The target was the ATP-dependent Clp protease adapter protein ClpS.

Target sequence: MATRIPKTPSTPPAQKPAGDDGDSVVLERRPQKTAPPQMYQVVMLNDDYTPMEFVIVVLQEYFNKDRETATQIMLKIHLDGRGVCGVYSRDLAATKVNQVMEAAHQAGHPLQCVSEPIA

Starting nanobody, numbered sequentially rather than by an antibody scheme: EVQLVESGGGLVQPGGSLRLSCAASRFTFGIFFFYWVRQAPGKGLEWVSEIFTILDTTKYPDSVKGRFTISRDNAKNTLYLQMNSLRPEDTAVYYCAASNRFRSPRRRGIPFQYRGQGTLVTVSS

Folding the sequences together gives this model.
Amino acid sequence: MATRIPKTPSTPPAQKPAGDDGDSVVLERRPQKTAPPQMYQVVMLNDDYTPMEFVIVVLQEYFNKDRETATQIMLKIHLDGRGVCGVYSRDLAATKVNQVMEAAHQAGHPLQCVSEPIA
Amino acid sequence: EVQLVESGGGLVQPGGSLRLSCAASRFTFGIFFFYWVRQAPGKGLEWVSEIFTILDTTKYPDSVKGRFTISRDNAKNTLYLQMNSLRPEDTAVYYCAASNRFRSPRRRGIPFQYRGQGTLVTVSS
């Protein structure tokens, strides 16, 4: 394994390959294959009770959107019933959902948020 | 907190025109639906116009479309309803109303959080 790994050695000096107990050459020339991680979109859903300004604030606070972009996402949620807030790895998307759901709960709003794999 | 006060009601002959005003106090810049709703004697509330402030879009039921126009003046924090070609069935107490909440496309009715005390419009010969 590479530096394990095939970091060919025009060697950065002092390279510390993780887990390369050897710089052994793998006879099979297949590149070490890492599938891209499954990415997830975090989606907010509209309802009849959540203040529209609260949604903008949440998008700014937890999704790092400027106000203009947050407003456009809020409008998409309002008009289409749902809007994408961002795209993340599985665990980070779940964290974002939990942050939104906790913020909504503490504010007394029924706002719902989910993560979905993207195709 | 939004507070709403209507004015401009009165007696008008059929075919006449009237402009209602709704002064909003404590109105802050924000995202609102504003409505005019009316209540004829012995009847429930009927929606007659809507404006969504951020898109500046308006909607009307068929009963008033083409005759009523909702508008606003942000500098004066005032909402208007221009009513033309008035009919006796337009006789009602008219309220302005507001909501800062989402509204799903399939919801029946128009929920609002704020409503004024109303202004009476009487259309009679």

All structures and changes in binding described here were predicted, not measured.

The first variant changed the nanobody's phenylalanine 102 to methionine, in CDR3, and predicted affinity increased. Phe102 had nestled among target Asn46, Asp47, Met52, Val55, Met74, Ile77 and His78. Methionine kept the backbone hydrogen bond to target Thr50 and also packed against that residue, while losing Met74, Ile77 and His78 in this model. A flexible hydrophobic chain may fit this pocket more comfortably than a rigid ring. Met102 was kept.

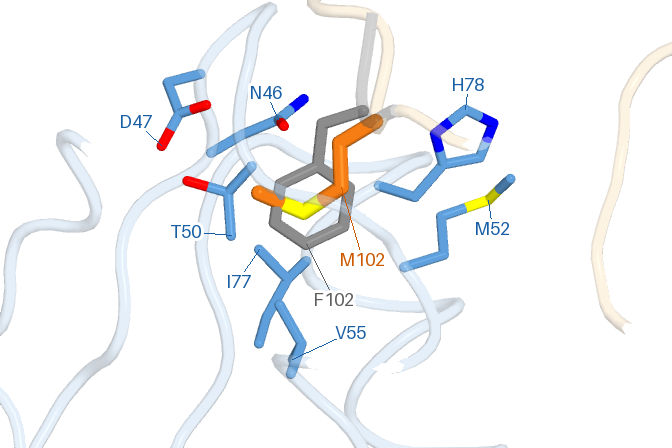
Phenylalanine 102 to methionine, with the old side chain gray, the new one orange and target residues, including Thr50, Met52 and Val55, blue. Only one of the repeated predictions is pictured each time, with dashes for its possible hydrogen bonds; some don't hold up in repeat predictions, and the text doesn't count them.

Three CDR3 changes came together: serine 99 to tryptophan, asparagine 100 to phenylalanine and serine 104 to arginine. They were predicted to be strongly deleterious. Ser99 had grazed target Met52, Asn100 had bonded to its backbone, and Ser104 had hydrogen-bonded to target Asp48. The variant could not be placed reliably on ClpS. Added bulk may have disrupted the loop, but no single change could be blamed, and all were discarded.

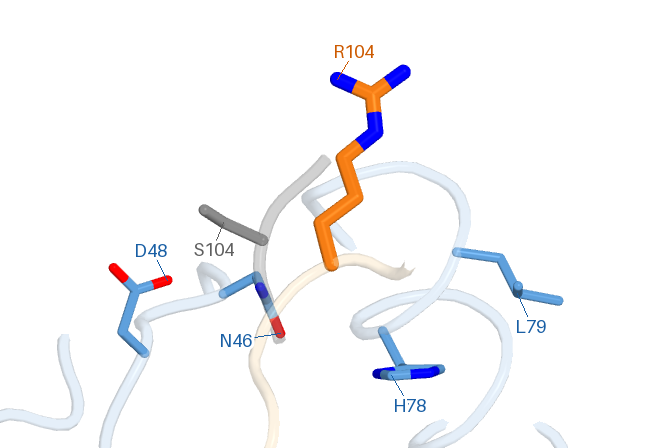
Serine 104 to arginine, with target Asn46, Asp48, His78 and Leu79.

Changing asparagine 100 to glycine was predicted to be beneficial. Both residues made the same backbone hydrogen bond with target Met52, so the contacts did not explain the gain. Glycine may have let CDR3 make that bond with less strain. Gly100 joined Met102 in the best design so far.

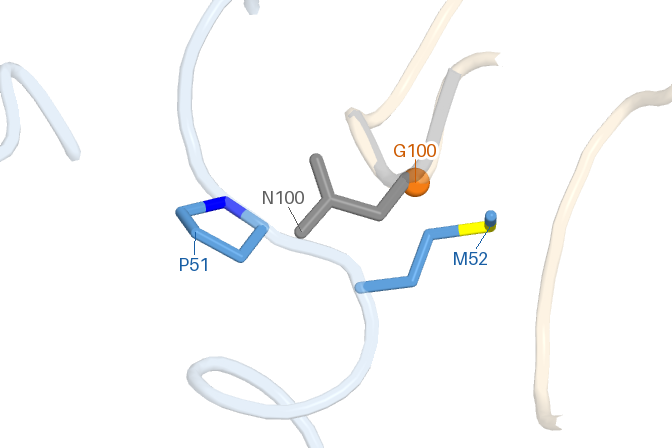
Asparagine 100 to glycine, beside target Pro51 and Met52.

With methionine 102 to asparagine, predicted affinity decreased sharply. In the best design so far, Met102 touched target Thr50, Met52, Val55, Met74, Ile77 and His78; with asparagine, no dependable binding arrangement emerged. A short polar amide probably gained too little in this largely hydrophobic pocket to pay for shedding its water. Methionine stayed.

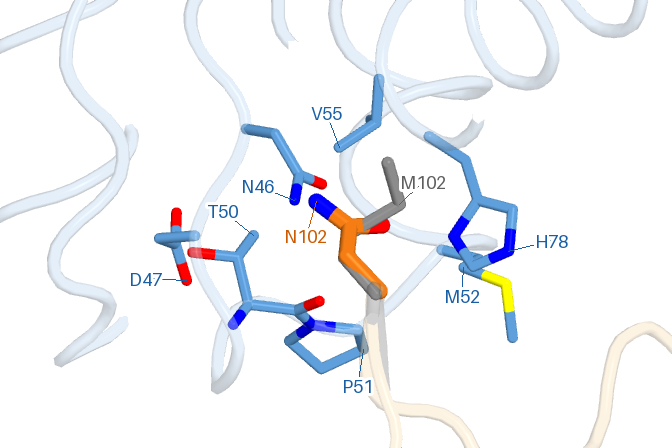
Methionine 102 to asparagine, among target residues including Asn46, Thr50, Met52 and Val55.

In CDR1, isoleucine 31 to tryptophan came out behind in the prediction. Ile31 had rested against target Met52, whereas tryptophan also reached Glu53, Ile56, Arg67 and Met74, and binder Leu55 picked up target Leu79. The wider contact did not account for the result, although fitting a large ring beside charged residues may have carried a cost. The change was dropped.

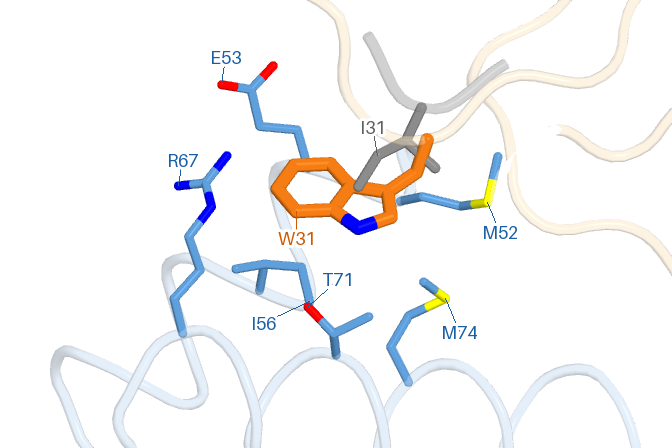
Isoleucine 31 to tryptophan, with target residues including Met52, Glu53, Ile56, Arg67 and Met74.

Arginine 103 to glycine, in CDR3, was predicted to stabilize the complex. The arginine's backbone had hydrogen-bonded to target His78, while glycine bonded to the backbones of target Asp47 and Asp48. Glycine can adopt angles that other residues resist, which plausibly allowed this pairing of loops. Packing shifted too: binder Ile31, Phe33 and Phe52 gained target Ile56, Leu75 and Thr71, respectively, while Phe52 left Met52 and His78, and binder Ile54 left Thr71. Gly103 was carried forward.

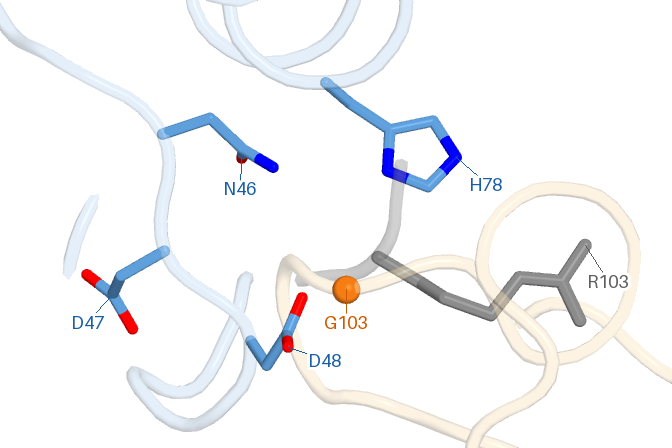
Arginine 103 to glycine, with target Asn46, Asp47, Asp48 and His78.

For threonine 53 to valine, in CDR2, the predicted effect was negative. Neither residue touched ClpS consistently, yet binder Phe33 and Phe52 lost target Leu75 and Thr71, and Met102 lost a backbone hydrogen bond to target Asn46. Replacing a hydroxyl with a methyl group may have altered the loop's shape. The variant was set aside.

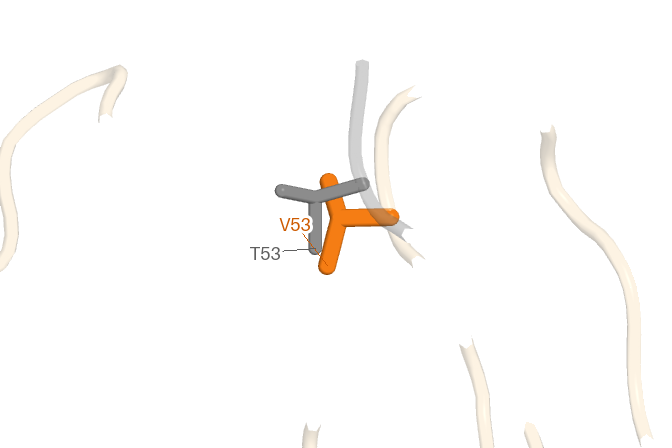
Threonine 53 to valine, with no target residue near enough to show.

Predicted affinity decreased on changing glycine 103 to leucine. Leucine lay against target Asp48 and bonded through its backbone to His78, but gave up the backbone pairing with Asp47 and Asp48. Much of the surrounding packing reverted to the pattern seen with arginine. This suggested that backbone geometry mattered more here than side-chain contact, and Gly103 remained.

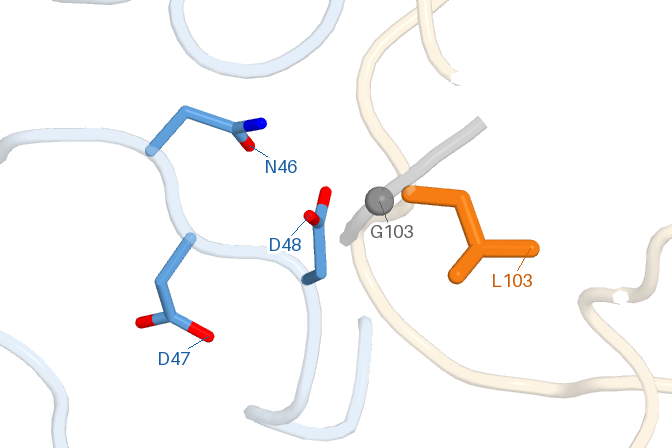
Glycine 103 to leucine, beside target Asn46, Asp47 and Asp48.

The next variant combined leucine 55 to aspartate in CDR2 with glycine 103 to proline and isoleucine 110 to valine in CDR3, and was predicted to be deleterious. Position 55 lost its hydrophobic contact with target Leu75, and the shorter Val110 no longer held target Asp48. Proline, which has no backbone NH to donate, traded the pairing with Asp47 and Asp48 for contact with target His78. Any of these losses could have contributed, and none of the changes was kept.

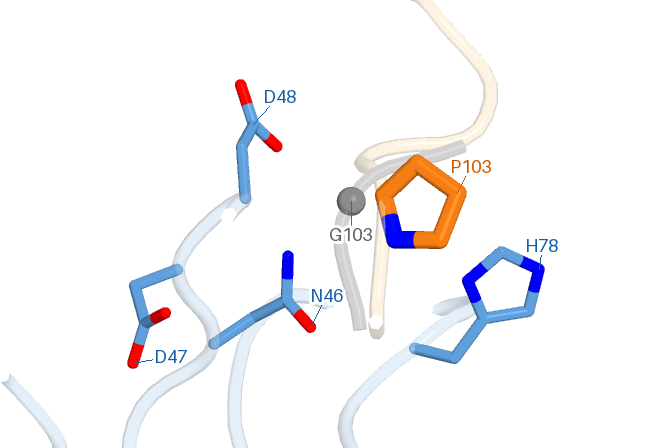
Glycine 103 to proline, with target Asn46, Asp47, Asp48 and His78.

Proline 111 to aspartate was predicted to destabilize the complex. Neither residue made a lasting target contact. Binder Arg107 gained a salt bridge with target Asp48 but let go of His78 and Leu79, and Met102 lost its backbone bond to target Asn46. The proline may have helped hold CDR3 in shape, and it was retained.

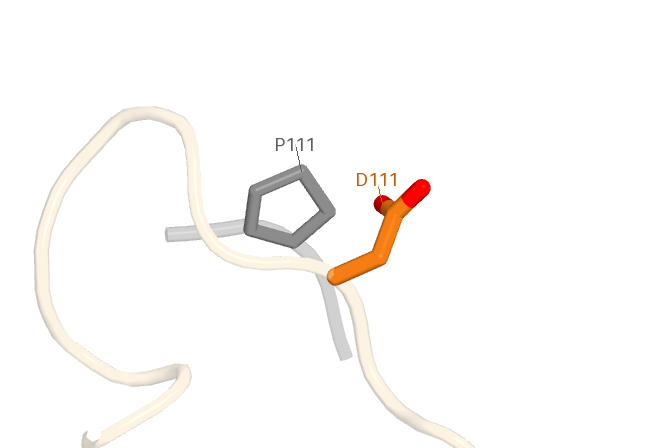
Proline 111 to aspartate, with no target residue close enough to draw.

Methionine 102 to tryptophan came out far behind in the prediction. The indole kept the backbone bond to target Thr50 and most pocket contacts, even reaching target Leu111. However, neighboring Gly103 lost its bond to target Asp47, and binder Phe33 and Phe52 lost Leu75 and Thr71. The pocket seemingly accepted so large a ring only at the expense of the surrounding fit. Met102 stayed in place.

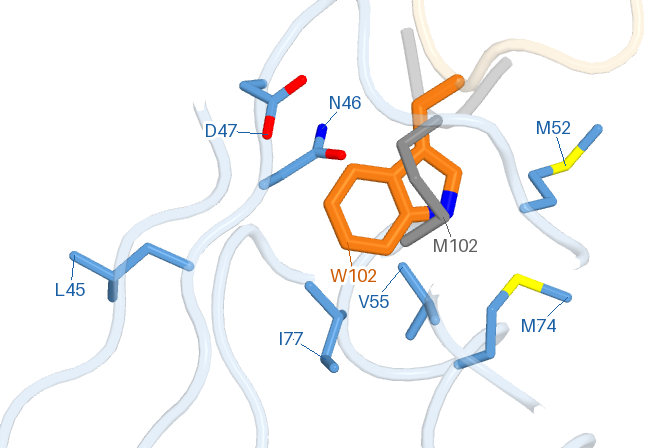
Methionine 102 to tryptophan, among target residues including Leu45, Met52, Val55, Met74 and Ile77.

Phenylalanine 34 to tyrosine, threonine 53 to valine and phenylalanine 112 to proline, one change in each CDR, together had a positive predicted effect. None of these positions contacted ClpS steadily, before or after. Elsewhere, binder Phe29 gained target Glu53, and Phe32 and Phe52 gained target Met52, while the contacts of Ile31 with Ile56, Phe33 with Leu75 and Phe52 with Thr71 disappeared. The loops may have resettled to bring more aromatic surface against Met52. Val53 alone had been unfavorable, so it either behaved differently here or was outweighed by its companions. All three entered the best design so far.

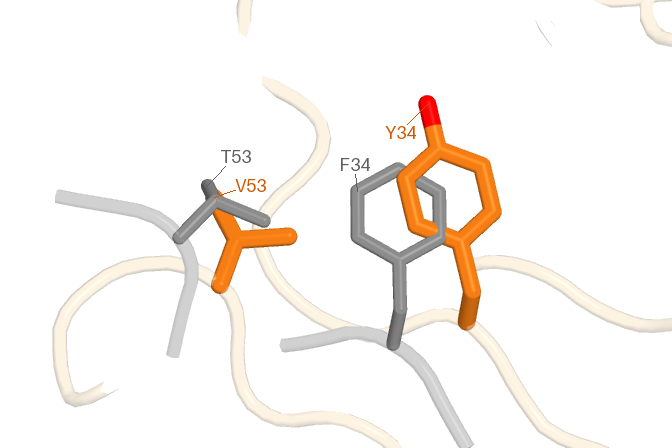
Phenylalanine 34 to tyrosine and threonine 53 to valine, with no target residue near enough to show.

Changing leucine 55 to phenylalanine caused a large decrease in predicted affinity. Leu55 had only brushed target Leu75, and phenylalanine found no stable contact. Its CDR2 neighbors also came away, Phe52 from target Met52 and His78, and Ile54 from Thr71. The ring may have displaced CDR2, a cost that new packing by binder Phe32 and Phe33 apparently did not offset. Leucine was retained.

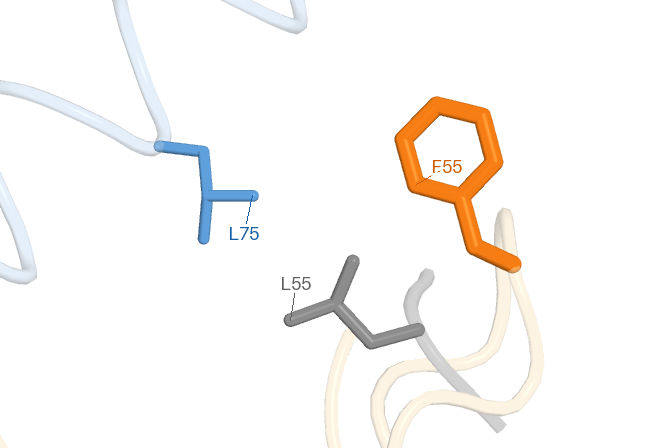
Leucine 55 to phenylalanine, beside target Leu75.

A variant with phenylalanine 29 to leucine, glycine 100 to serine and glycine 109 to valine was predicted to destabilize the complex greatly. In CDR1, Leu29 lost the ring's contact with target Glu53. In CDR3, Ser100 preserved the backbone bond to target Met52, position 109 still had no steady contact, and Met102 gained target Asn46. Lost aromatic packing or reduced loop freedom could have been responsible, but the effects could not be separated. The variant was discarded.

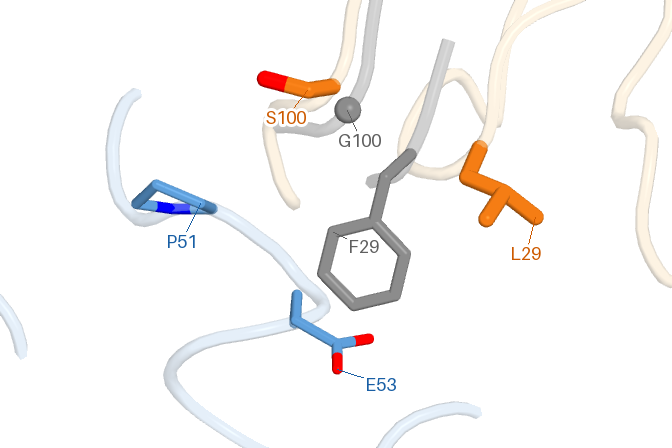
Glycine 100 to serine and phenylalanine 29 to leucine, with target Pro51 and Glu53.

For phenylalanine 32 to threonine, isoleucine 54 to threonine and methionine 102 to valine, the combined predicted effect was strongly negative. Phe32 had covered target Met52 and Glu53, and Ile54 had lain against Thr71 and Leu75; the threonines merely skimmed Met52 and Thr71. Val102 kept its backbone bonds but no longer packed against target Met52, Val55, Ile77 or His78. The nanobody shifted, bringing its Glu50 against His78. Shrinking three hydrophobic side chains at once probably removed too much packing, and these changes were not kept.

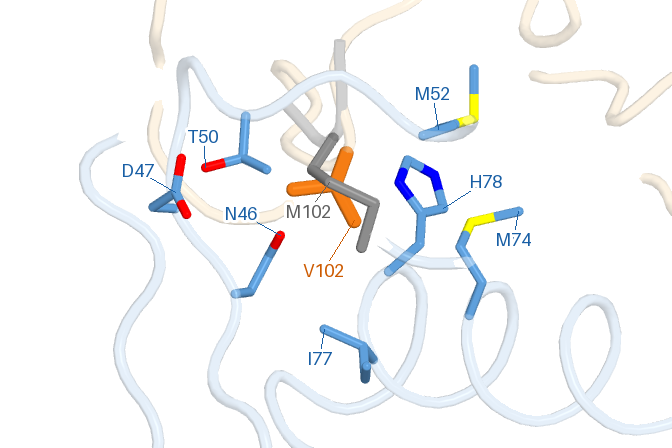
Methionine 102 to valine, with target residues including Asp47, Thr50, Met74 and His78.

The best design overall carried Tyr34, Val53, Gly100, Met102, Gly103 and Pro112. It came out far ahead of the starting nanobody in the prediction, with a confidently modelled interface.

Final sequence: EVQLVESGGGLVQPGGSLRLSCAASRFTFGIFFYYWVRQAPGKGLEWVSEIFVILDTTKYPDSVKGRFTISRDNAKNTLYLQMNSLRPEDTAVYYCAASGRMGSPRRRGIPPQYRGQGTLVTVSS

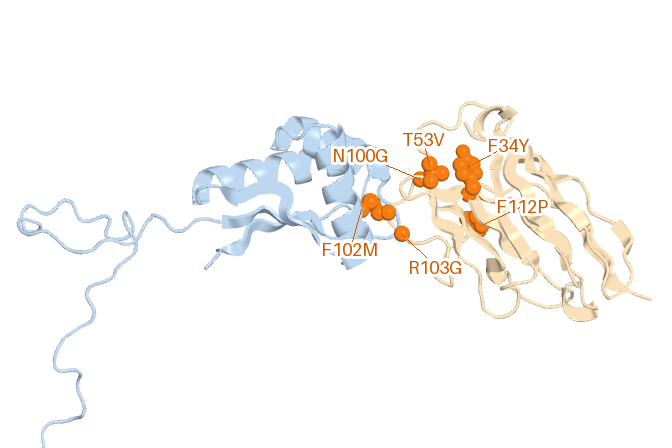
The final complex, with ClpS pale blue, the nanobody pale orange and the side chains that differ from the start as orange spheres.

The predictions favored a binder that placed a flexible, medium-sized hydrophobic side chain, Met102, in the ClpS pocket lined by Met52, Val55, Met74, Ile77 and His78. Phenylalanine was less favorable there, and polar asparagine and bulky tryptophan much less so. Glycines were preferred at binder positions 100 and 103, in a stretch whose backbone paired with target Asp47, Asp48, Thr50 and Met52. Nearby, binder Arg101 and Ile110 rested on target Tyr49, and Arg107 formed a salt bridge with Asp48, though none of these was tested alone.

Around that core, the favored design used aromatic Phe29, Phe32, Phe33 and Phe52 and aliphatic Ile54 to cover the target helices at Met52, Glu53, Thr71, Leu75 and His78. The predictions disfavored larger rings at binder positions 31 and 55, side chains at 103, aspartate in place of Pro111, and combinations that crowded CDR3 or trimmed the hydrophobic contacts. Extra contacts alone did not ensure higher predicted affinity, and positions away from the target mattered too, probably by shaping the loops.